# Mutating an antibody Fv against a Dabb family protein

The starting design is an antibody Fv modelled on its target, a Dabb family protein from Eubacteriales. Every structure and binding outcome here is a computer prediction, not a measurement. Residues are numbered sequentially along each chain.

Target: MIRHIVAWAHQKGFSAEENQHNAQKVKETLEALKGQIEGVVELEVLIDPLDTSDKSVMLISLFASQAALAAYQVHPAHLEAAGFVKSVMEERICLDFDLG

Starting design: VH: DVQLQESGPSLVKPSQTLSLTCSVTGDSITRYDWSWIRKFPGNRLEYMGYVNYAGVAVYNPSLKSRISITRDTSKNQYYLDLNSVTTEDTATYYCANRDELYWGQGTLVTVSA VL: DIVLTQSPATLSVTPGNSVSLSCRASQSVYHALHWYQQKSHESPRLLIKAASRRASGIPSRFSGSGSGTDFTLSINSVETEDFGMYFCQQDFSAISTFGGGTKLEIK

Backbone model:
Amino acid sequence: MIRHIVAWAHQKGFSAEENQHNAQKVKETLEALKGQIEGVVELEVLIDPLDTSDKSVMLISLFASQAALAAYQVHPAHLEAAGFVKSVMEERICLDFDLG
Amino acid sequence: DVQLQESGPSLVKPSQTLSLTCSVTGDSITRYDWSWIRKFPGNRLEYMGYVNYAGVAVYNPSLKSRISITRDTSKNQYYLDLNSVTTEDTATYYCANRDELYWGQGTLVTVSA
Amino acid sequence: DIVLTQSPATLSVTPGNSVSLSCRASQSVYHALHWYQQKSHESPRLLIKAASRRASGIPSRFSGSGSGTDFTLSINSVETEDFGMYFCQQDFSAISTFGGGTKLEIK
């Protein structure tokens, strides 16, 4: 299984209210993909960081295999969701681990 | 710091495969998504496709049967192959970082008999 | 495909004056709209990322505004080095599209 973690900061130039709205929409859009894309075992988006958090939004997901993760990354539903995420988030980090 | 350099033939005959290399220095190609973009005579730009940080490619549907984008992480390079070219494929070809939106200097490829 | 329509096609301006360039998208791209400058024989140079964020090293006379379908690049007090082509790009879709460009030339 593959653990796939992605985290972002909010883009500069949005108000606090806009950041909250954008984060909620990122969460809704990405979490909906679990029901649409085969091979997604877990997918959760966290949007309420503590003050000690360096990033503001985190996707934590689990995929059945590397092939499942690759298919997810090019799936039309994911590509559409990723477009919105790119329009409101920045400073993306990605961690991919093979859990064996 | 970071530099993108396109290389390959400047002249290709119709029906052949156009093959280009983008050499990336100053950053690892496994950290970003990487694009191929071309500019036709008359300044029209077309986004051809990209290879993501994990090596998975996404292509413009208008080119899907003819295009291949691949990479070699040990050389820190990624590649464009465009099959069955015609004179309409004459353009300046650019490689670009898809995330931070910086471009190479471009290379003119002429398709001519 | 998301079509980007830039207007005007050509803009003649006397240095020192201010101008605005338009980019209109056929459907909402939210803030995923970027502006580039391209001078003759040069690669495109990113000016504005995500509708309004000036890229590193870009003079403050350049600014971007808008969201959704209507976007504007403003150049306050045009300088002689600003003449050239200007393009918008949307990357909301996985496969980006570009506008047809606006040529900024000396009046």

Heavy-chain CDR-H2 lies against the target's helical Gln73 and Val74 and reaches Cys94 and Asp96 on a strand. The light chain covers helical residues from Leu79 to Ser87 and touches loop residues Lys12, Phe14 and Glu90. Each trial is compared with the reference, the best design so far.

## Trial 1: heavy-chain alanine 54 to leucine

Ala54, in CDR-H2, only grazes target Gln73. What does a larger side chain do?

Result: Leucine is predicted to stabilize the complex greatly and joins the reference. It packs against target Leu69 and Ala70, probably burying nonpolar helix surface that alanine cannot reach. Heavy-chain Tyr53 loses its hydrogen bond to target Gln73.

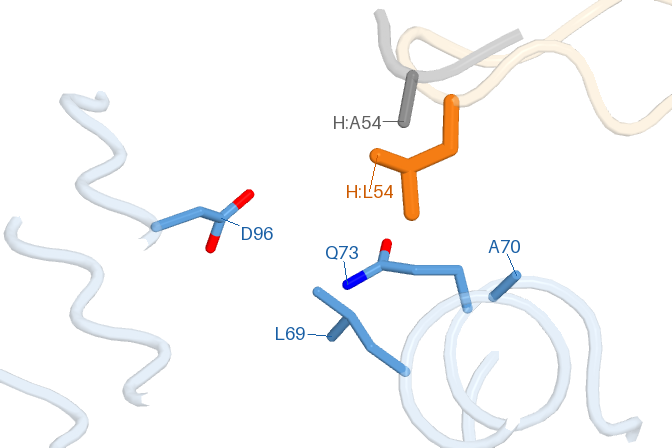
Heavy-chain alanine 54 to leucine near target Leu69, Ala70 and Gln73, with the old side chain gray, the new orange and target residues blue. Only one of the repeated predictions is pictured each time, with dashes for its possible hydrogen bonds; the text goes by what most predictions agree on, which may be fewer bonds.

## Trial 2: light-chain tyrosine 30 to arginine, aspartate 91 to isoleucine, phenylalanine 92 to leucine

Tyr30 hydrogen-bonds to target Lys25 and rests on Phe84, Asp91 has a backbone hydrogen bond with target Lys86, and Phe92 covers target Gly83 and Phe84. How do their replacements fare?

Result: The variant is predicted to bind more weakly. Arg30 keeps only Phe84, Leu92 keeps only Gly83, and Ile91 hardly reaches Lys86. Any of these losses could contribute.

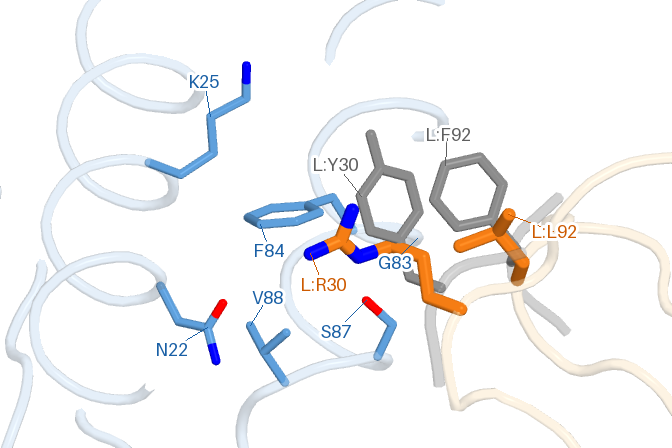
Light-chain tyrosine 30 to arginine and phenylalanine 92 to leucine, with target Lys25, Gly83 and Phe84.

## Trial 3: heavy-chain tyrosine 53 to arginine, valine 56 to threonine, arginine 98 to threonine

Tyr53 packs against target Gln73 and Cys94 and hydrogen-bonds to Asp96. Val56 touches target Val74, and Arg98 sits near the like-charged target Lys86. What follows when all three change?

Result: The mutations are predicted to destabilize the complex severely. Thr56 retains Val74, but Thr98 has no lasting contact. Arg53 gives up tyrosine's contacts and approaches target Arg92, where repulsion is plausible.

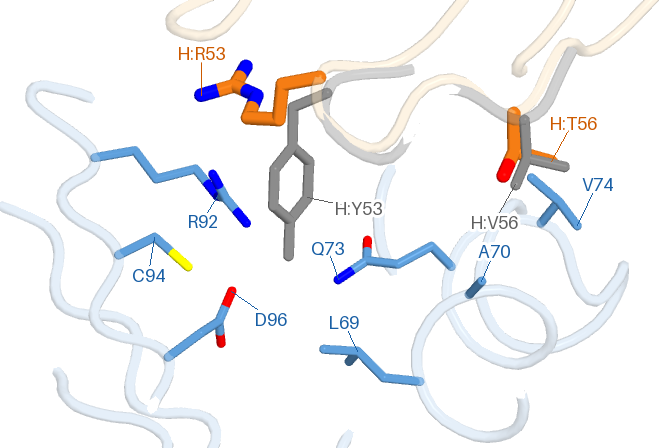
Heavy-chain tyrosine 53 to arginine and valine 56 to threonine, with target Val74, Arg92 and Asp96.

## Trial 4: heavy-chain tyrosine 50 to glutamate, tyrosine 53 to glutamine, arginine 98 to lysine

Tyr50 brushes target Leu79, Tyr53 spans target Gln73, Cys94 and Asp96, and Arg98 neighbors target Lys86. Do non-aromatic, polar replacements suit these sites?

Result: The set is predicted to be strongly deleterious. The Fv cannot be placed reliably, so there are no new contacts to interpret.

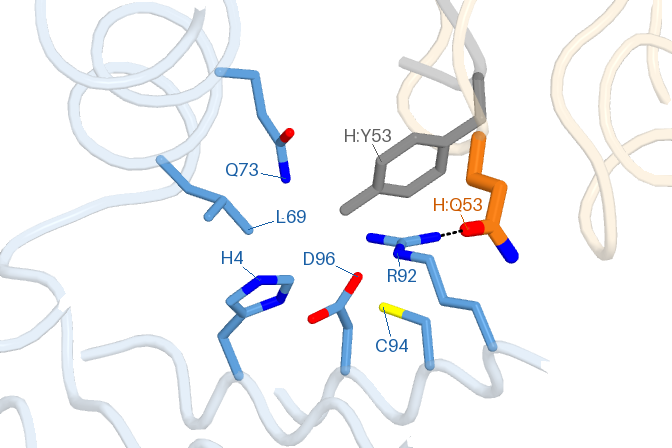
Heavy-chain tyrosine 53 to glutamine, with target Gln73, Cys94 and Asp96.

## Trial 5: light-chain histidine 31 to tyrosine, alanine 32 to leucine, aspartate 91 to phenylalanine

His31 rests on target Phe14, Ala32 on target Ser87, and Asp91 bonds with target Lys86. What does added bulk do?

Result: Weaker binding is predicted. Leu32 reaches Lys86 as well as Ser87, Phe91 keeps the backbone bond, and heavy-chain Tyr53 regains its Gln73 bond. However, Tyr31 leaves Phe14, light-chain Tyr30 and Phe92 lose Phe84, and Tyr30 loses Lys25. The bulk may displace neighboring side chains.

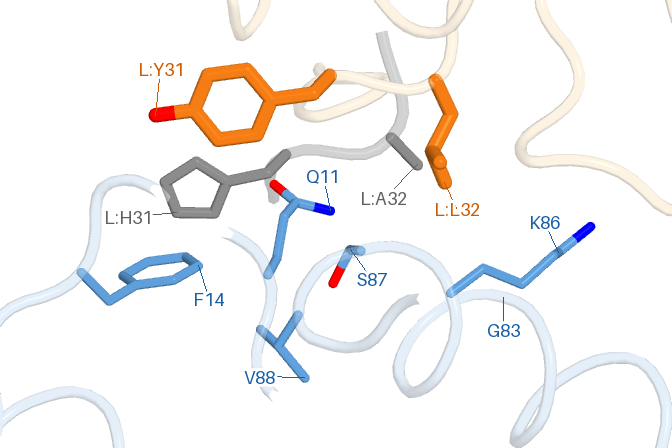
Light-chain histidine 31 to tyrosine and alanine 32 to leucine, with target Phe14, Lys86 and Ser87.

## Trial 6: heavy-chain tyrosine 50 to methionine

Tyr50 makes only glancing contact with target Leu79. How does a flexible, nonpolar side chain compare?

Result: Methionine is predicted to be deleterious. It holds no steady contact, but so small a loss explains little. Tyrosine may help shape the binding surface.

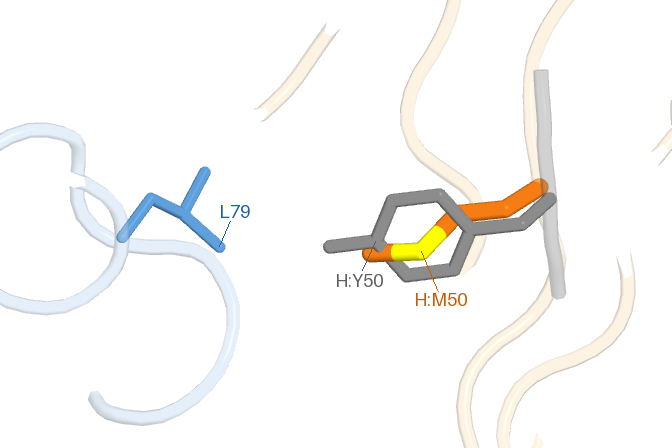
Heavy-chain tyrosine 50 to methionine, with target Leu79.

## Trial 7: heavy-chain asparagine 52 to aspartate; light-chain aspartate 91 to serine, serine 93 to arginine

Asn52 skims target Gln73 and Val74, Asp91 bonds with target Lys86, and Ser93 has no regular partner. What does rearranging charges do?

Result: The variant is predicted to bind much more weakly. Asp52 still skims the same residues, Arg93 barely meets target Glu80, and Ser91 loses Lys86. The new charges may be poorly compensated.

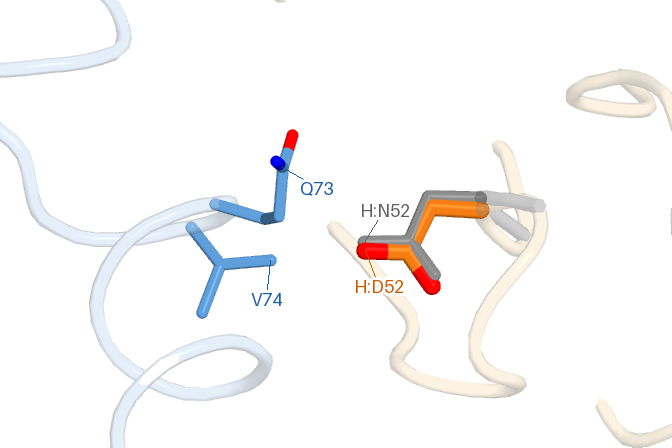
Heavy-chain asparagine 52 to aspartate, with target Gln73 and Val74.

## Trial 8: heavy-chain tyrosine 50 to alanine; light-chain valine 29 to alanine, arginine 53 to glutamine

Tyr50 and Val29 graze target Leu79 and Ser87 respectively. Arg53, in CDR-L2, forms a salt bridge with target Glu90 near the like-charged Lys12. How do smaller residues fare?

Result: A large destabilization is predicted. Gln53 packs against target Gln11 and Lys12 and bonds to the Lys12 backbone, but the salt bridge goes, as does light-chain Tyr30's bond to Lys25. Neither alanine holds a contact, and both may leave their loops less supported.

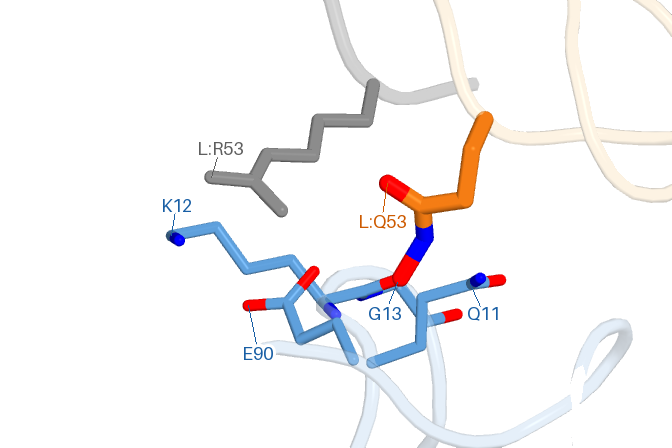
Light-chain arginine 53 to glutamine, with target Gln11, Lys12 and Glu90.

## Trial 9: heavy-chain tyrosine 50 to arginine, leucine 54 to threonine; light-chain alanine 32 to glycine

Tyr50 brushes target Leu79, Leu54 covers target Leu69 and Ala70, and Ala32 meets target Ser87. What happens with less nonpolar surface?

Result: The combination is predicted to be deleterious. Arg50 still brushes Leu79, but Thr54 loses Leu69 and Gly32 scarcely touches Ser87. Heavy-chain Tyr53 trades Cys94 packing for a Gln73 hydrogen bond, and light-chain His31 gains bonds to target Gln11 and Ser87. The lost packing may outweigh these bonds.

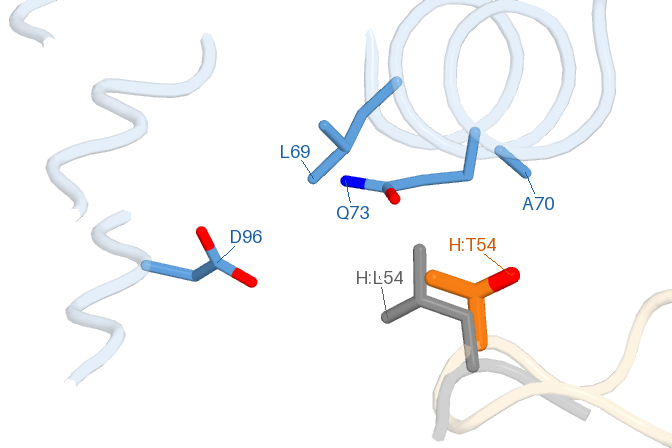
Heavy-chain leucine 54 to threonine, with target Leu69 and Ala70.

## Trial 10: heavy-chain tyrosine 53 to valine, valine 56 to isoleucine; light-chain phenylalanine 92 to histidine

Tyr53 spans target Gln73, Cys94 and Asp96, Val56 touches target Val74, and Phe92 covers target Gly83 and Phe84. What does reshaping these contacts do?

Result: Far weaker binding is predicted. The model finds no trustworthy arrangement, leaving the cause uncertain.

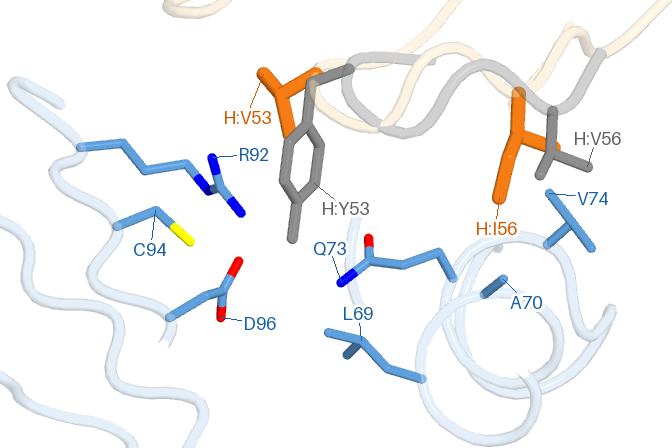
Heavy-chain tyrosine 53 to valine and valine 56 to isoleucine, with target Gln73, Val74 and Asp96.

## Trial 11: light-chain histidine 31 to arginine, alanine 32 to glycine, phenylalanine 92 to tyrosine

His31 touches target Phe14, Ala32 target Ser87, and Phe92 target Gly83 and Phe84. How do the three mutations combine?

Result: They are predicted to be roughly neutral, and the reference stays. Arg31 keeps Phe14 and packs against target Gly13, bonding to its backbone. Tyr92 adds Ser87, from which Gly32 retreats. Gains and losses may cancel.

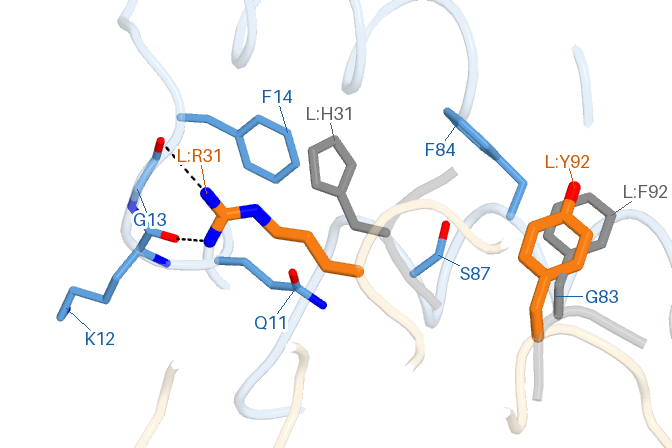
Light-chain histidine 31 to arginine and phenylalanine 92 to tyrosine, with target Gly13, Phe14, Phe84 and Ser87.

## Trial 12: heavy-chain leucine 54 to isoleucine; light-chain aspartate 91 to glutamine, phenylalanine 92 to glutamine

Leu54 covers target Leu69 and Ala70, while Asp91 and Phe92 engage target Lys86, Gly83 and Phe84. How do an isomer and two amides perform?

Result: They are predicted to destabilize the complex markedly. Ile54 keeps leucine's partners and adds target Gln73, and heavy-chain Asp99 gains a salt bridge with Lys86. The glutamines reach only Gly83, making CDR-L3 the likelier source of the loss.

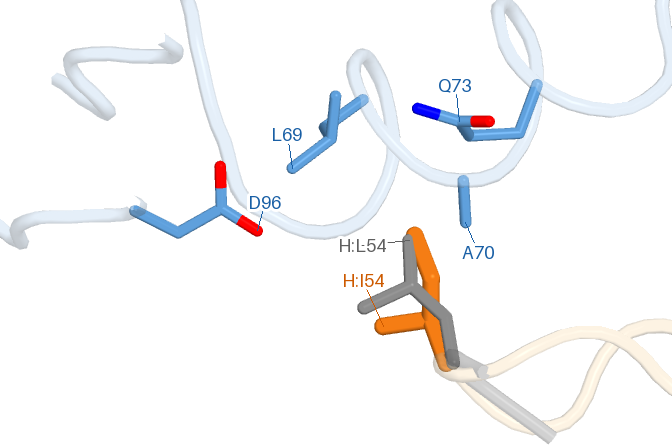
Heavy-chain leucine 54 to isoleucine, with target Leu69, Ala70 and Gln73.

## Trial 13: light-chain tyrosine 30 to valine, histidine 31 to arginine, serine 52 to isoleucine

Tyr30 contacts target Lys25 and Phe84, His31 rests on target Phe14, and Ser52 has no consistent contact. What does remodelling this edge do?

Result: The variant is predicted to bind more tightly and becomes the reference. Val30 shifts to target Ser87, which light-chain Phe92 now also touches, and Ile52 grazes target Lys12 and Gly13. Arg31 keeps Phe14 and bonds to the Lys12 and Gly13 backbone. Arginine's long hydrogen-bond donor plausibly suits that loop, though its contribution is not isolated.

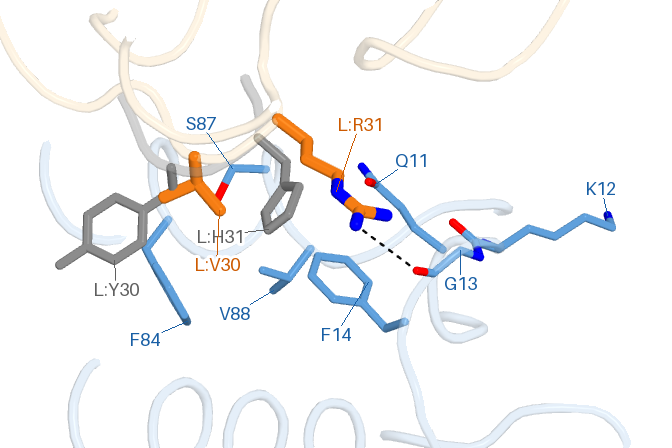
Light-chain histidine 31 to arginine and tyrosine 30 to valine, with target Lys12, Gly13, Phe14 and Ser87.

## Trial 14: heavy-chain arginine 98 to tyrosine

Arg98, in CDR-H3, lies close to target Lys86, and both are positive. What does removing its charge do?

Result: Tyrosine is predicted to be deleterious. It hydrogen-bonds to Lys86, while heavy-chain Tyr53 stops packing against target Gln73. The local contacts do not explain the outcome; arginine may help position the Fv.

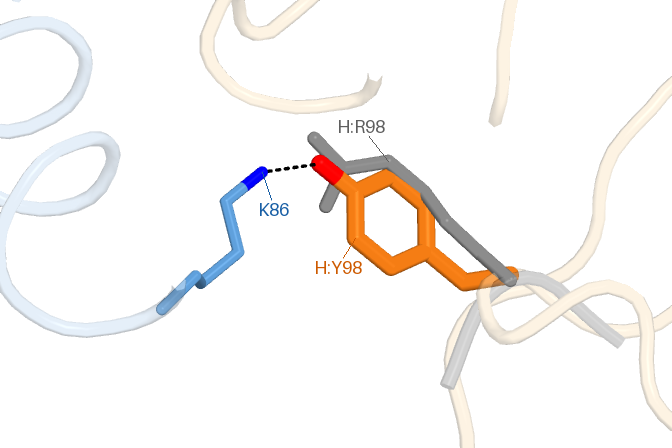
Heavy-chain arginine 98 to tyrosine, with target Lys86.

## Trial 15: heavy-chain tyrosine 50 to tryptophan

Tyr50 just reaches target Leu79. How does a larger ring compare?

Result: Tryptophan is predicted to weaken binding, although both it and heavy-chain Val58 now pack against Leu79. Since methionine also falls short, tyrosine's particular shape may matter more than contact with Leu79.

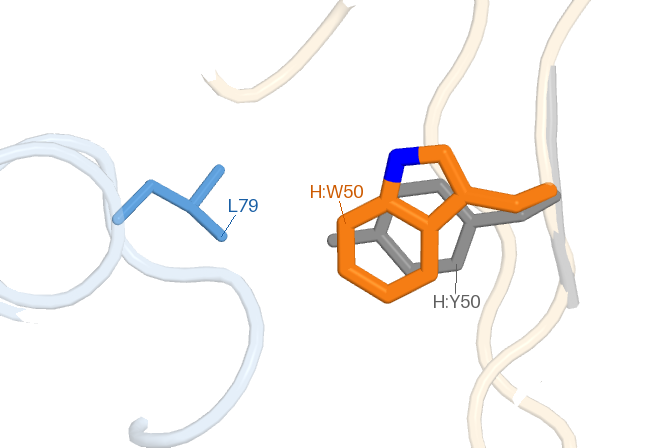
Heavy-chain tyrosine 50 to tryptophan, with target Leu79.

## Trial 16: heavy-chain tyrosine 53 to phenylalanine; light-chain valine 29 to phenylalanine, arginine 53 to histidine

Tyr53 bonds to target Asp96 and packs against Gln73 and Cys94. Val29 grazes target Ser87, and Arg53 pairs with target Glu90. What do these ring substitutions bring?

Result: They are predicted to be highly deleterious. Phe53 keeps the packing but lacks the hydroxyl for Asp96, and Phe29 finds no partner. His53 exchanges Glu90 for packing and a backbone bond at target Lys12, while light-chain Val30 gains target Phe14. Losing both acidic partners may be costly.

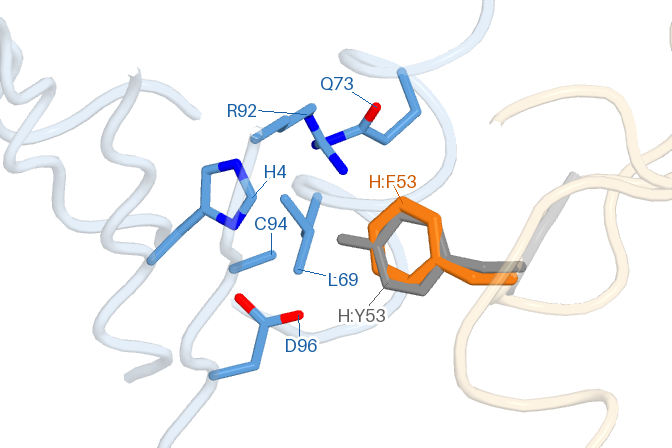
Heavy-chain tyrosine 53 to phenylalanine, with target Gln73, Cys94 and Asp96.

## Trial 17: heavy-chain arginine 98 to tyrosine; light-chain arginine 53 to tyrosine, aspartate 91 to asparagine

Arg98 neighbors target Lys86, Asp91 packs and bonds with that lysine, and Arg53 pairs with target Glu90. What if all three become uncharged?

Result: The complex is predicted to be less stable. Tyr98 and Asn91 both hydrogen-bond with Lys86, though Asn91 no longer packs there. The new light-chain Tyr53 packs and bonds with Glu90 and target Lys12. Tyr98, unfavorable alone, may account for the decline.

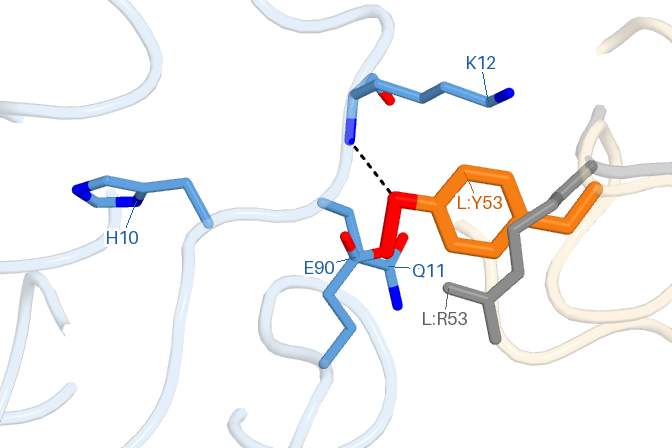
Light-chain arginine 53 to tyrosine, with target Lys12 and Glu90.

## Trial 18: heavy-chain valine 56 to glycine; light-chain arginine 53 to glutamine, phenylalanine 92 to tyrosine

Val56 touches target Val74, Arg53 pairs with target Glu90, and Phe92 covers target Gly83, Phe84 and Ser87. What is their replacements' joint effect?

Result: The mutations are predicted to be beneficial and enter the reference. Gln53 hydrogen-bonds to Glu90, and Tyr92 keeps phenylalanine's partners. Gly56 nearly leaves Val74, while heavy-chain Val58 gains target Leu79. Glycine may let CDR-H2 settle differently, but no single mutation can be credited.

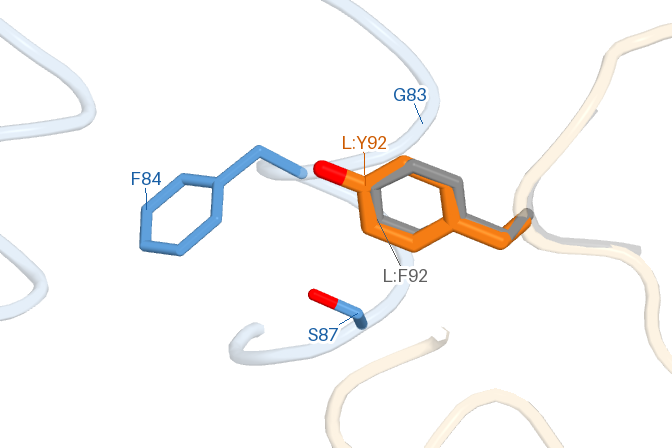
Light-chain phenylalanine 92 to tyrosine, with target Gly83, Phe84 and Ser87.

## The final design

The best design combines the mutations of trials 1, 13 and 18. It is predicted to bind much more tightly than the starting design, with a confidently modelled interface.

Final design: VH: DVQLQESGPSLVKPSQTLSLTCSVTGDSITRYDWSWIRKFPGNRLEYMGYVNYLGGAVYNPSLKSRISITRDTSKNQYYLDLNSVTTEDTATYYCANRDELYWGQGTLVTVSA VL: DIVLTQSPATLSVTPGNSVSLSCRASQSVVRALHWYQQKSHESPRLLIKAAIQRASGIPSRFSGSGSGTDFTLSINSVETEDFGMYFCQQDYSAISTFGGGTKLEIK

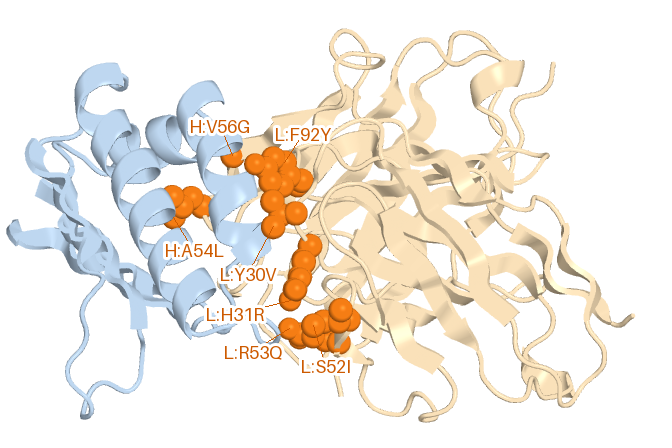
The final complex, with the target pale blue, the binder pale orange and side chains that differ from the start as orange spheres.

## What this target wants from a binder

On the heavy chain, the predictions favor leucine at 54 against target Leu69 and Ala70, the only gain shown by a single mutation. They also favor tyrosine at 53, its ring on target Gln73 and Cys94 and its hydroxyl bonded to Asp96. Nonpolar Val58 covers target Val74 and Leu79.

On the light chain, they favor phenylalanine or tyrosine at 92 over target Gly83, Phe84 and Ser87, with compact Val30 and Ala32 beside Ser87 and Asp91 at target Lys86. Arginine at 31 suits the target loop around Gly13 and Phe14, and arginine or glutamine at 53 can engage target Glu90.

The predictions disfavor replacing heavy-chain Tyr50 or Arg98, however unpromising their contacts look. Every variant that alters heavy-chain Tyr53 or light-chain Asp91 also fares worse, though always alongside other mutations. Extra contacts alone do not ensure tighter predicted binding.